# Minibinder variants against a STAS/SEC14 domain-containing protein

The target is a STAS/SEC14 domain-containing protein from Alphaproteobacteria.

Target sequence: MLSQLEIDTQDRLCIWRIGGETSLDALRVGYAQRFEHPDWAPDLMSMSVLTRLGLGAFTPDMAVQFADFVRQCDLDHGRTASRAAIVCGDEMARALLYYWEKKATQVLGRQERSFSTEADARQWLLTGKDSRVA

Starting binder sequence: SKEEVDEMLKKLFEAFDKMIEKLKKSGSELAKYYLEFVEWHKNFVKEMIKDEDAYNDIEFMKHLLGQFMHVLEMIEKAMKEYDEEN

Predicted structure:
């Protein structure tokens, strides 16, 4: 699994770029790296950018387990951010991400939304406005 | 209604099975790629309907199943265009 984490201190975004074959353990490790980043703050909004992600590891049970992991991490580190975006340009993944949005929103109590481009996700993360509605 | 969801599920699984048979008969490299993809999506739906919270959410399920059907329509169109060129 390719995993890169950066923090955009100007826009106050935590950006996680994920690609390749995935496993639940790899996702957990990759997610948790943000808390060791020197610029981490609990109010950062999040963007997860999926590139060429292996779909064979993504299951409904894995989605629920990962959401529970994220919830625990957020509690442990006092995360206050209200929005998290997923960026995936693969139209064929949209159904899977729609399932994630439901489970993640329920488990985390925050808005989890998917977008096809980083620009649309960034606009929503920064403003709360969906370009589809504007 | 839940009856509409169950009918959509029946149609979707029939569409998965028909697509899998079509892709197996083709044997092209594109068909081998899509076969793996479609089989994986079929298994995802089988596991997802065990999530009673999701399965019982009628509006969620109708939208989700529509998106899975759209994916199969895109694959069918892509395979048709590929076969006509080869």

All structures and binding outcomes here are computed rather than measured.

## p.Tyr34Trp, p.Phe44Val and p.His63Trp

In the starting binder, Tyr34 grazes target Met92 and His63 rests on target Tyr98. Binder Phe44, on helix 2, sits among target Phe58, Thr59, Pro60, Leu96 and Tyr99.

The binder with these edits is predicted to be a far weaker hit than the start. It cannot be placed reliably on the target. Valine may be too short to fill the space around position 44, though either tryptophan could also contribute.

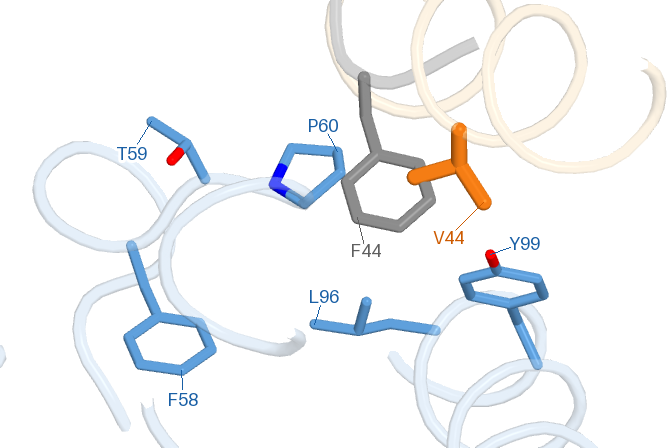
The p.Phe44Val edit, with the old side chain gray, the new one orange, and target Phe58, Thr59, Pro60, Leu96 and Tyr99 blue. These views use one predicted model apiece and draw its polar contacts as dashes; the text goes by what most predictions agree on, which may be fewer bonds.

## p.Phe37Leu, p.Phe44Asn and p.His63Tyr

This mutant again replaces binder Phe44 and His63, along with Phe37, which lies against target Leu55 and Met92.

The edits are expected to lower affinity relative to the start. Leu37 only brushes target Met92, and Asn44 keeps just target Pro60 and Leu96. Tyr63 adds a hydrogen bond to target Tyr98, but the lost hydrophobic packing probably outweighs it.

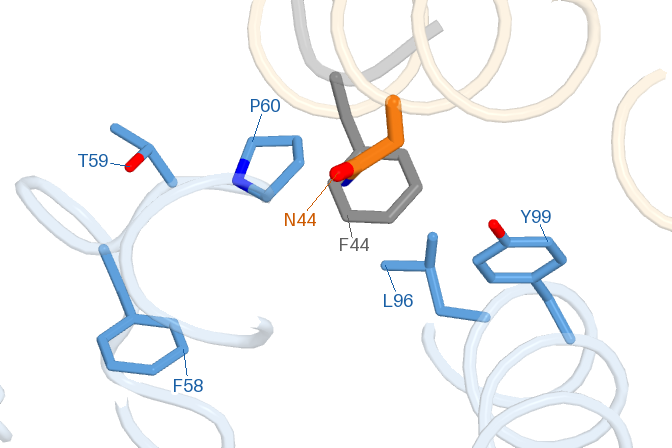
The p.Phe44Asn edit beside target Phe58, Pro60, Leu96 and Tyr99.

## p.His63Lys and p.Val71Asn

Both edits lie on binder helix 4, where His63 touches target Tyr98 and Val71 touches target Met92.

The predicted effect on binding is favorable, and this mutant becomes the best design so far. Lys63 stays against Tyr98. Asn71 keeps the Met92 contact and hydrogen-bonds to its backbone, while binder Gln67 gains a bond to the backbone of target Glu91. A small amide plausibly suits this exposed backbone, although neither edit is tested alone.

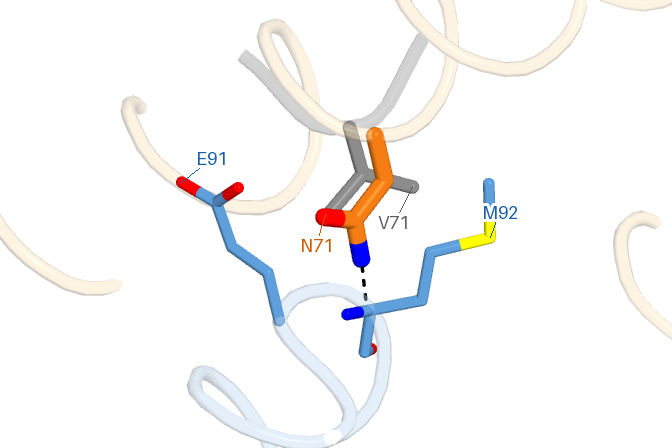
The p.Val71Asn edit beside target Glu91 and Met92.

## p.Lys18Ala, p.Trp40Leu and p.Gln67Ser

Binder Lys18 has no lasting target contact. Trp40 hydrogen-bonds to the target backbone at Leu55 and Phe58, and Gln67 does so at Glu91.

This mutant is modelled as affinity-neutral and is not kept. Those hydrogen bonds disappear, but Leu40 still touches target Leu55 and Gly56, and Ser67 touches target Ala95 and Tyr98. New packing between binder Phe68 and target Leu96 may offset the losses.

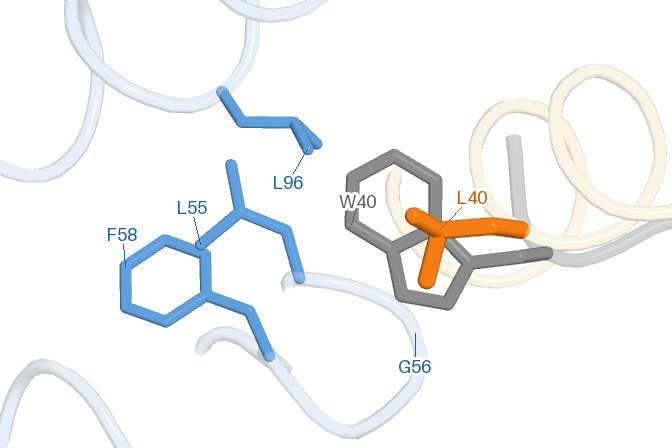
The p.Trp40Leu edit beside target Leu55, Gly56, Phe58 and Leu96.

## p.Trp40Tyr, p.Phe44Asp and p.Asp57Ser

Binder Trp40 bonds to the target backbone, Phe44 occupies the patch around target Pro60 and Leu96, and Asp57, in a binder loop, forms a salt bridge with target Lys102.

The mutant is predicted to be a far weaker hit than the best design so far, and no trustworthy bound arrangement emerges. Burying a carboxylate among hydrophobic groups is costly, which makes Asp44 a likely culprit, though not a proven one.

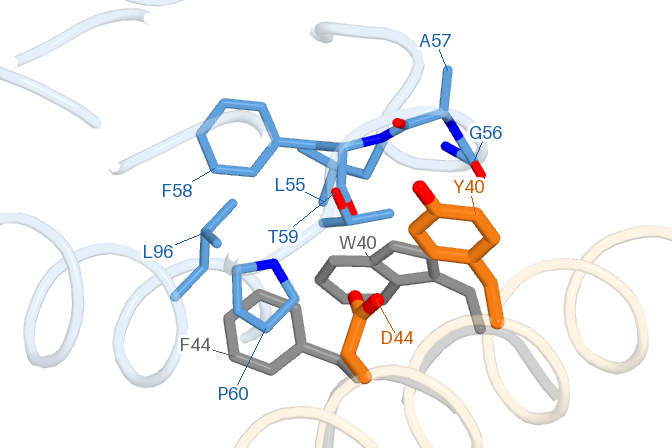
The p.Phe44Asp and p.Trp40Tyr edits, laid onto the earlier design's pose, near target Leu55, Phe58, Pro60 and Leu96.

## p.Phe37Arg, p.Asn71His and p.Met74Trp

Binder Phe37, Asn71 and Met74 all touch target Met92. Phe37 also reaches target Leu55, and Met74 reaches target Glu91.

These edits are expected to lower affinity. Arg37 loses Leu55, His71 bonds to the backbone of Glu91 instead of Met92, and Trp74 makes no persistent contact. Binder Gln67 also loses its backbone bond. Larger side chains may fit poorly around Met92.

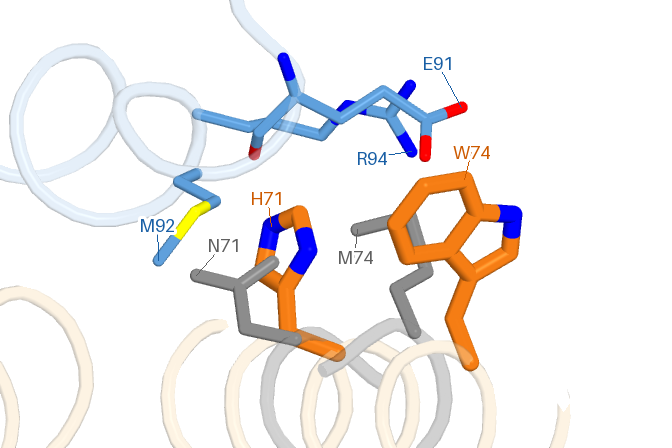
The p.Asn71His and p.Met74Trp edits beside target Glu91, Met92 and Arg94.

## p.Phe44Leu

Binder Phe44, which touches target Thr59, Pro60, Leu96 and Tyr99, now changes alone.

The computed effect on binding is unfavorable. Leu44 keeps Thr59 and Pro60 but no longer reaches Leu96 or Tyr99. Hydrophobicity alone seems insufficient: the broad ring probably bridges both sides of the patch, consistent with the valine, asparagine and aspartate mutants.

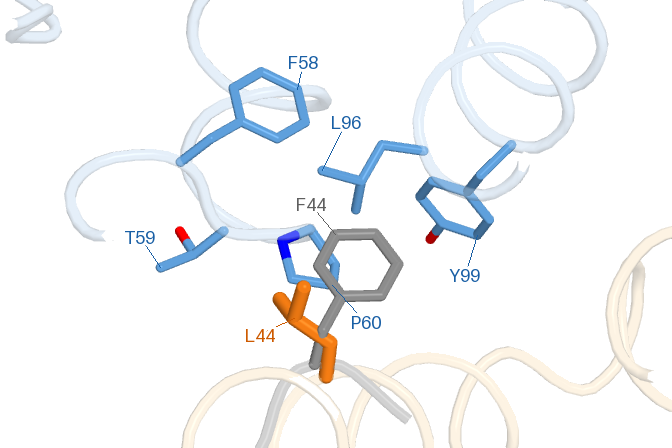
The p.Phe44Leu edit beside target Thr59, Pro60, Leu96 and Tyr99.

## p.Asp53Lys and p.Leu64Ser

Asp53, on binder helix 3, forms salt bridges with target Lys102 and Lys103 and a hydrogen bond with target Gln106. Binder Leu64 rests on target Ala95.

The mutant is predicted to be affinity-neutral and is set aside. Lys53 only skims Lys102 and Gln106, and Ser64 grazes target Tyr98. The contacts do not explain why reversing the charge is tolerated, although exposed salt bridges often contribute little because water competes for them.

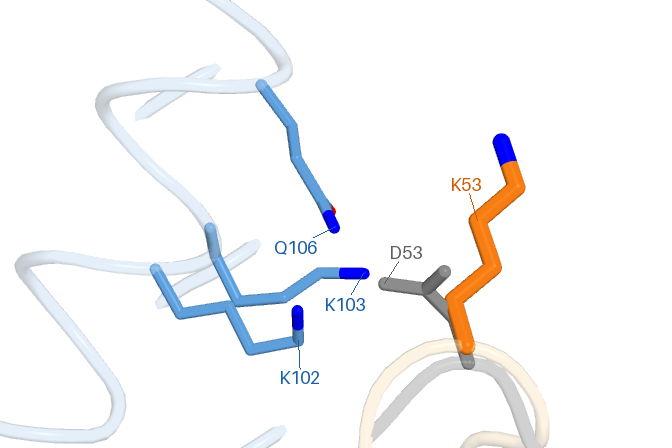
The p.Asp53Lys edit beside target Lys102, Lys103 and Gln106.

## p.Ile75Ala

Ile75, on binder helix 4, leans on target Met92.

The binder with p.Ile75Ala is a weaker predicted hit than the best design so far. Ala75 has no stable target contact, and binder His70 stops packing against target Glu91. Isoleucine's longer side chain probably helps shield the methionine from water.

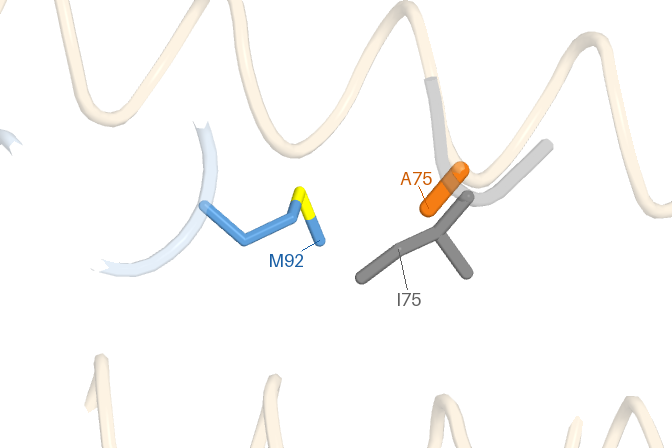
The p.Ile75Ala edit beside target Met92.

## p.Glu47Lys, p.Asn71Tyr and p.Met74Phe

Binder Glu47 touches target Pro60, Asn71 bonds to the backbone of target Met92, and Met74 spans target Glu91 and Met92.

The edits are expected to lower affinity sharply. Lys47 keeps Pro60, and Tyr71 bonds to the target backbone at Glu91, Arg94 and Ala95. However, Phe74 touches only Met92, and binder Gln67 and His70 lose their hydrogen bonds to Glu91. The new rings may disrupt a better-fitting polar network.

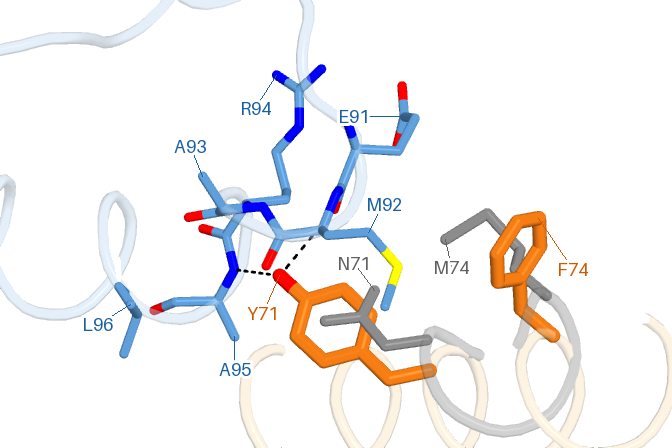
The p.Asn71Tyr and p.Met74Phe edits beside target Glu91 through Leu96.

## p.Trp40His

Trp40, on binder helix 2, lies against target Leu55 and Gly56 and bonds to the target backbone at Leu55 and Phe58.

The predicted effect is favorable, making this mutant the best design so far. His40 keeps both backbone bonds, adds one to Gly56, and nestles against Gly56 and Phe58. Binder Ala54 and Phe68 gain contacts with target Tyr99 and Leu96, respectively. The smaller polar ring probably matches this stretch of backbone more closely.

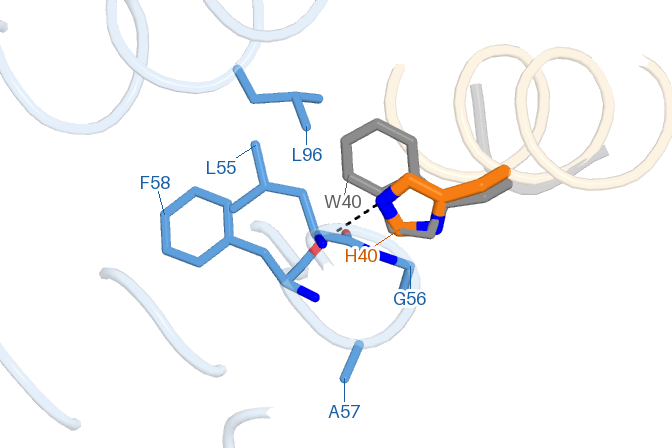
The p.Trp40His edit beside target Leu55, Gly56 and Phe58.

## p.His40Trp and p.Asp53Glu

Tryptophan returns in place of the backbone-bonding binder His40, while binder Asp53, paired with target Lys102, Lys103 and Gln106, grows by one carbon.

This is modelled as an affinity-reducing change. Glu53 keeps the same partners, whereas Trp40 loses the bond to target Gly56 despite touching more of the target. The reversal at position 40 is the likelier cause, since it mirrors the preceding mutant.

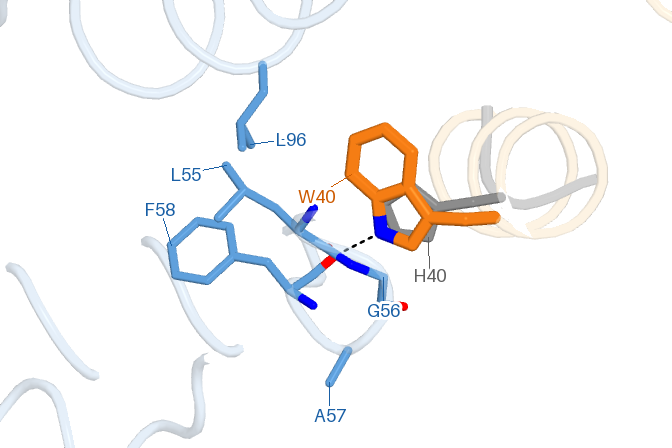
The p.His40Trp edit beside target Leu55, Gly56, Phe58 and Leu96.

## p.Ser26His

Ser26, on binder helix 1, has no regular partner on the target.

The binder with p.Ser26His is predicted to be comparable to the best design so far, which stays unchanged. His26 also stays clear of the target, probably explaining the indifference.

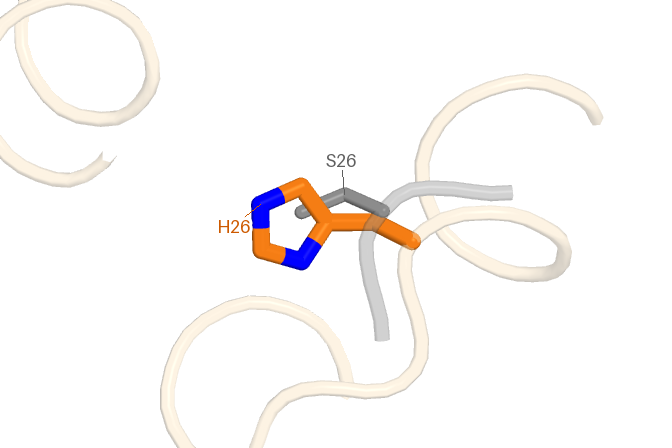
The p.Ser26His edit, with no target residue near enough to draw.

## p.Phe60Asp and p.Met74Tyr

On binder helix 4, Phe60 lies against target Tyr98, Tyr99 and Lys102, and Met74 against target Glu91 and Met92.

The edits are expected to lower affinity greatly. Asp60 retains only Lys102, and Tyr74 only Met92. Binder Asp51 loses its hydrogen bond to Tyr99, and binder Asp53 its salt bridge to Lys102. Removing the ring from the target's tyrosines probably loosens this region, though Tyr74 may share the blame.

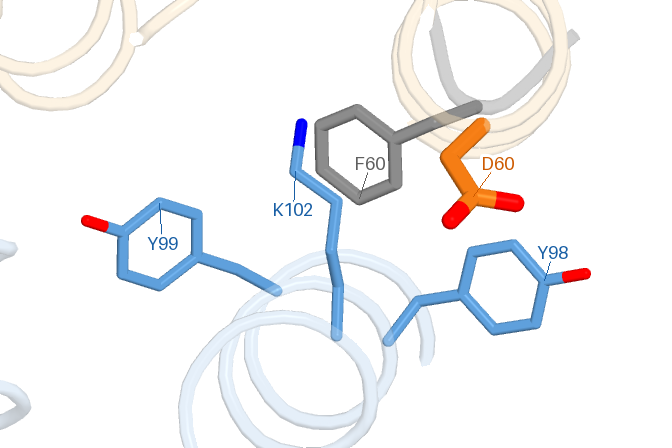
The p.Phe60Asp edit beside target Tyr98, Tyr99 and Lys102.

## p.Ser26His, p.Phe37Ile and p.Leu64Thr

Binder Ser26 is off the interface, Phe37 touches target Met92, and Leu64 now only brushes target Ala95, Tyr98 and Tyr99.

The computed effect on binding is favorable, and all three edits enter the best design so far. Ile37 meets target Arg52, Thr64 settles against Ala95, and His26 still has no partner. Because p.Ser26His alone is predicted to be neutral, the gain probably comes from one or both of the compact, beta-branched side chains.

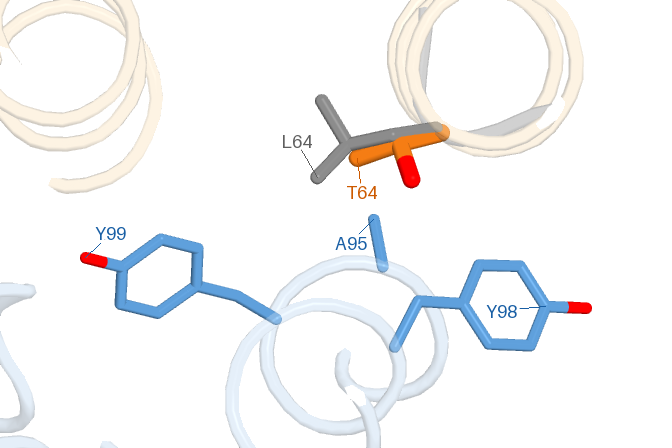
The p.Leu64Thr edit beside target Ala95, Tyr98 and Tyr99.

## p.His41Leu, p.Ala54Val and p.Lys63His

Binder His41, Ala54 and Lys63 touch target Met92, Lys102 and Tyr98, respectively.

The mutant is predicted to be affinity-neutral and is not carried forward. Leu41 grazes target Met92 and Leu96, Val54 keeps Lys102, and His63 adds a hydrogen bond to Tyr98. Binder Asp51 and Asp53 lose their links to target Tyr99 and Lys102, so gains and losses may cancel.

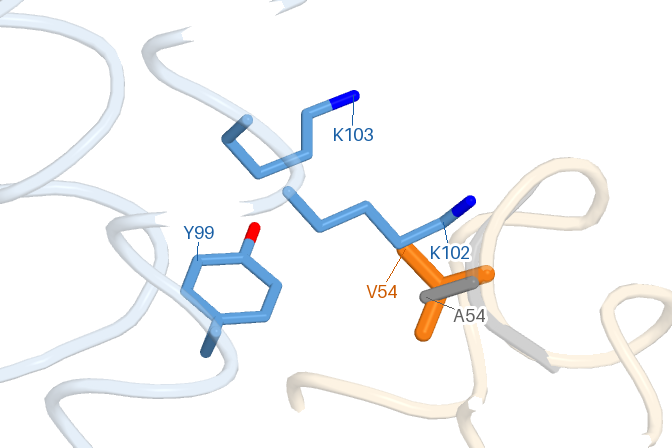
The p.Ala54Val edit beside target Tyr99, Lys102 and Lys103.

## p.Tyr34Thr, p.Asp51Glu and p.Asn71Asp

Binder Tyr34 and Asn71 both contact target Met92. Asp51, in a binder loop, hydrogen-bonds to target Tyr99 and pairs with target Lys103.

This binder is a far weaker predicted hit than the best design so far. Thr34 loses contact, Glu51 lies near the like-charged target Asp61, and Asp71 shifts to the backbone of target Arg94 and Ala95. Binder Asp53 loses its salt bridges too. Charge repulsion and the uncovering of Met92 are both plausible causes.

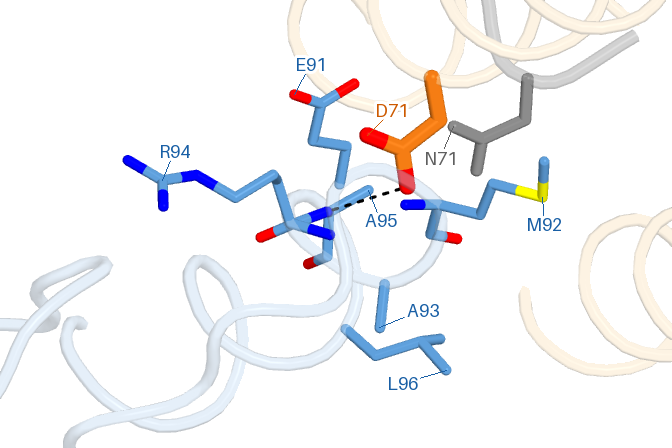
The p.Asn71Asp edit beside target Met92, Arg94 and Ala95.

## p.Gln67Lys

Gln67, on binder helix 4, bonds to the backbone of target Glu91 and touches target Arg94, Ala95 and Tyr98.

The edit is expected to leave affinity intact and is not kept. Lys67 still touches Ala95 and Tyr98 but swaps the backbone bond for a salt bridge with Glu91, apparently an even trade.

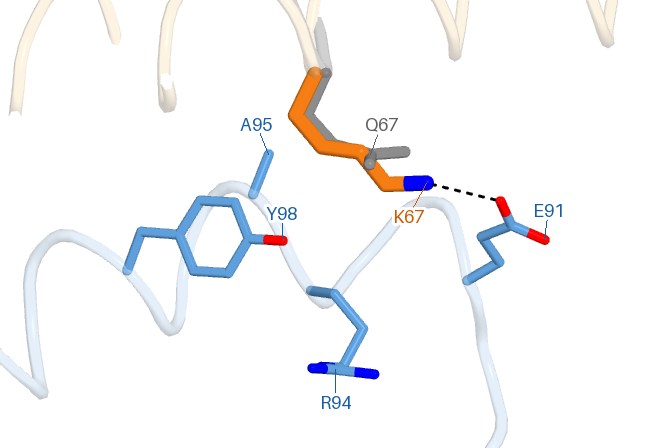
The p.Gln67Lys edit beside target Glu91, Arg94, Ala95 and Tyr98.

## What this target wants from a binder

The best design overall carries p.Ser26His, p.Phe37Ile, p.Trp40His, p.His63Lys, p.Leu64Thr and p.Val71Asn. It is predicted to bind far better than the start, with a confidently modelled interface.

Final binder sequence: SKEEVDEMLKKLFEAFDKMIEKLKKHGSELAKYYLEIVEHHKNFVKEMIKDEDAYNDIEFMKKTLGQFMHNLEMIEKAMKEYDEEN

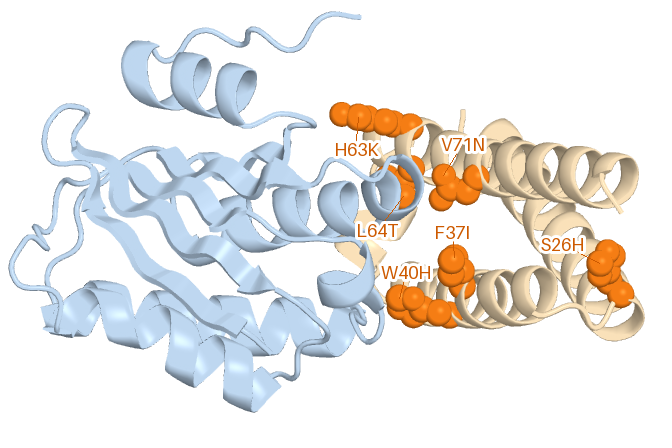
The final complex, with the target pale blue, the binder pale orange and side chains that differ from the start as orange spheres.

The predictions favor phenylalanine at binder position 44, spanning target Pro60, Leu96 and Tyr99, and probably at 60, against target Tyr98 and Tyr99. Around target Met92 they favor isoleucine over alanine at binder position 75 and, less certainly, flexible methionine at 74.

Where the target offers backbone, compact polar side chains fare best: binder His40 by target Gly56 and Phe58, and binder Asn71, introduced with Lys63, by target Met92. Binder Ile37 and Thr64 are favored in combination. Binder Asp51, Asp53 and Asp57 complement target Lys102 and Lys103, although position 53 appears tolerant of change, as do 26 and 67.

The predictions argue against shrinking binder Phe44 or Ile75. On the weaker evidence of combined edits, they also advise avoiding aspartate at 44, 60 or 71, rings at 71 or 74, and glutamate at 51.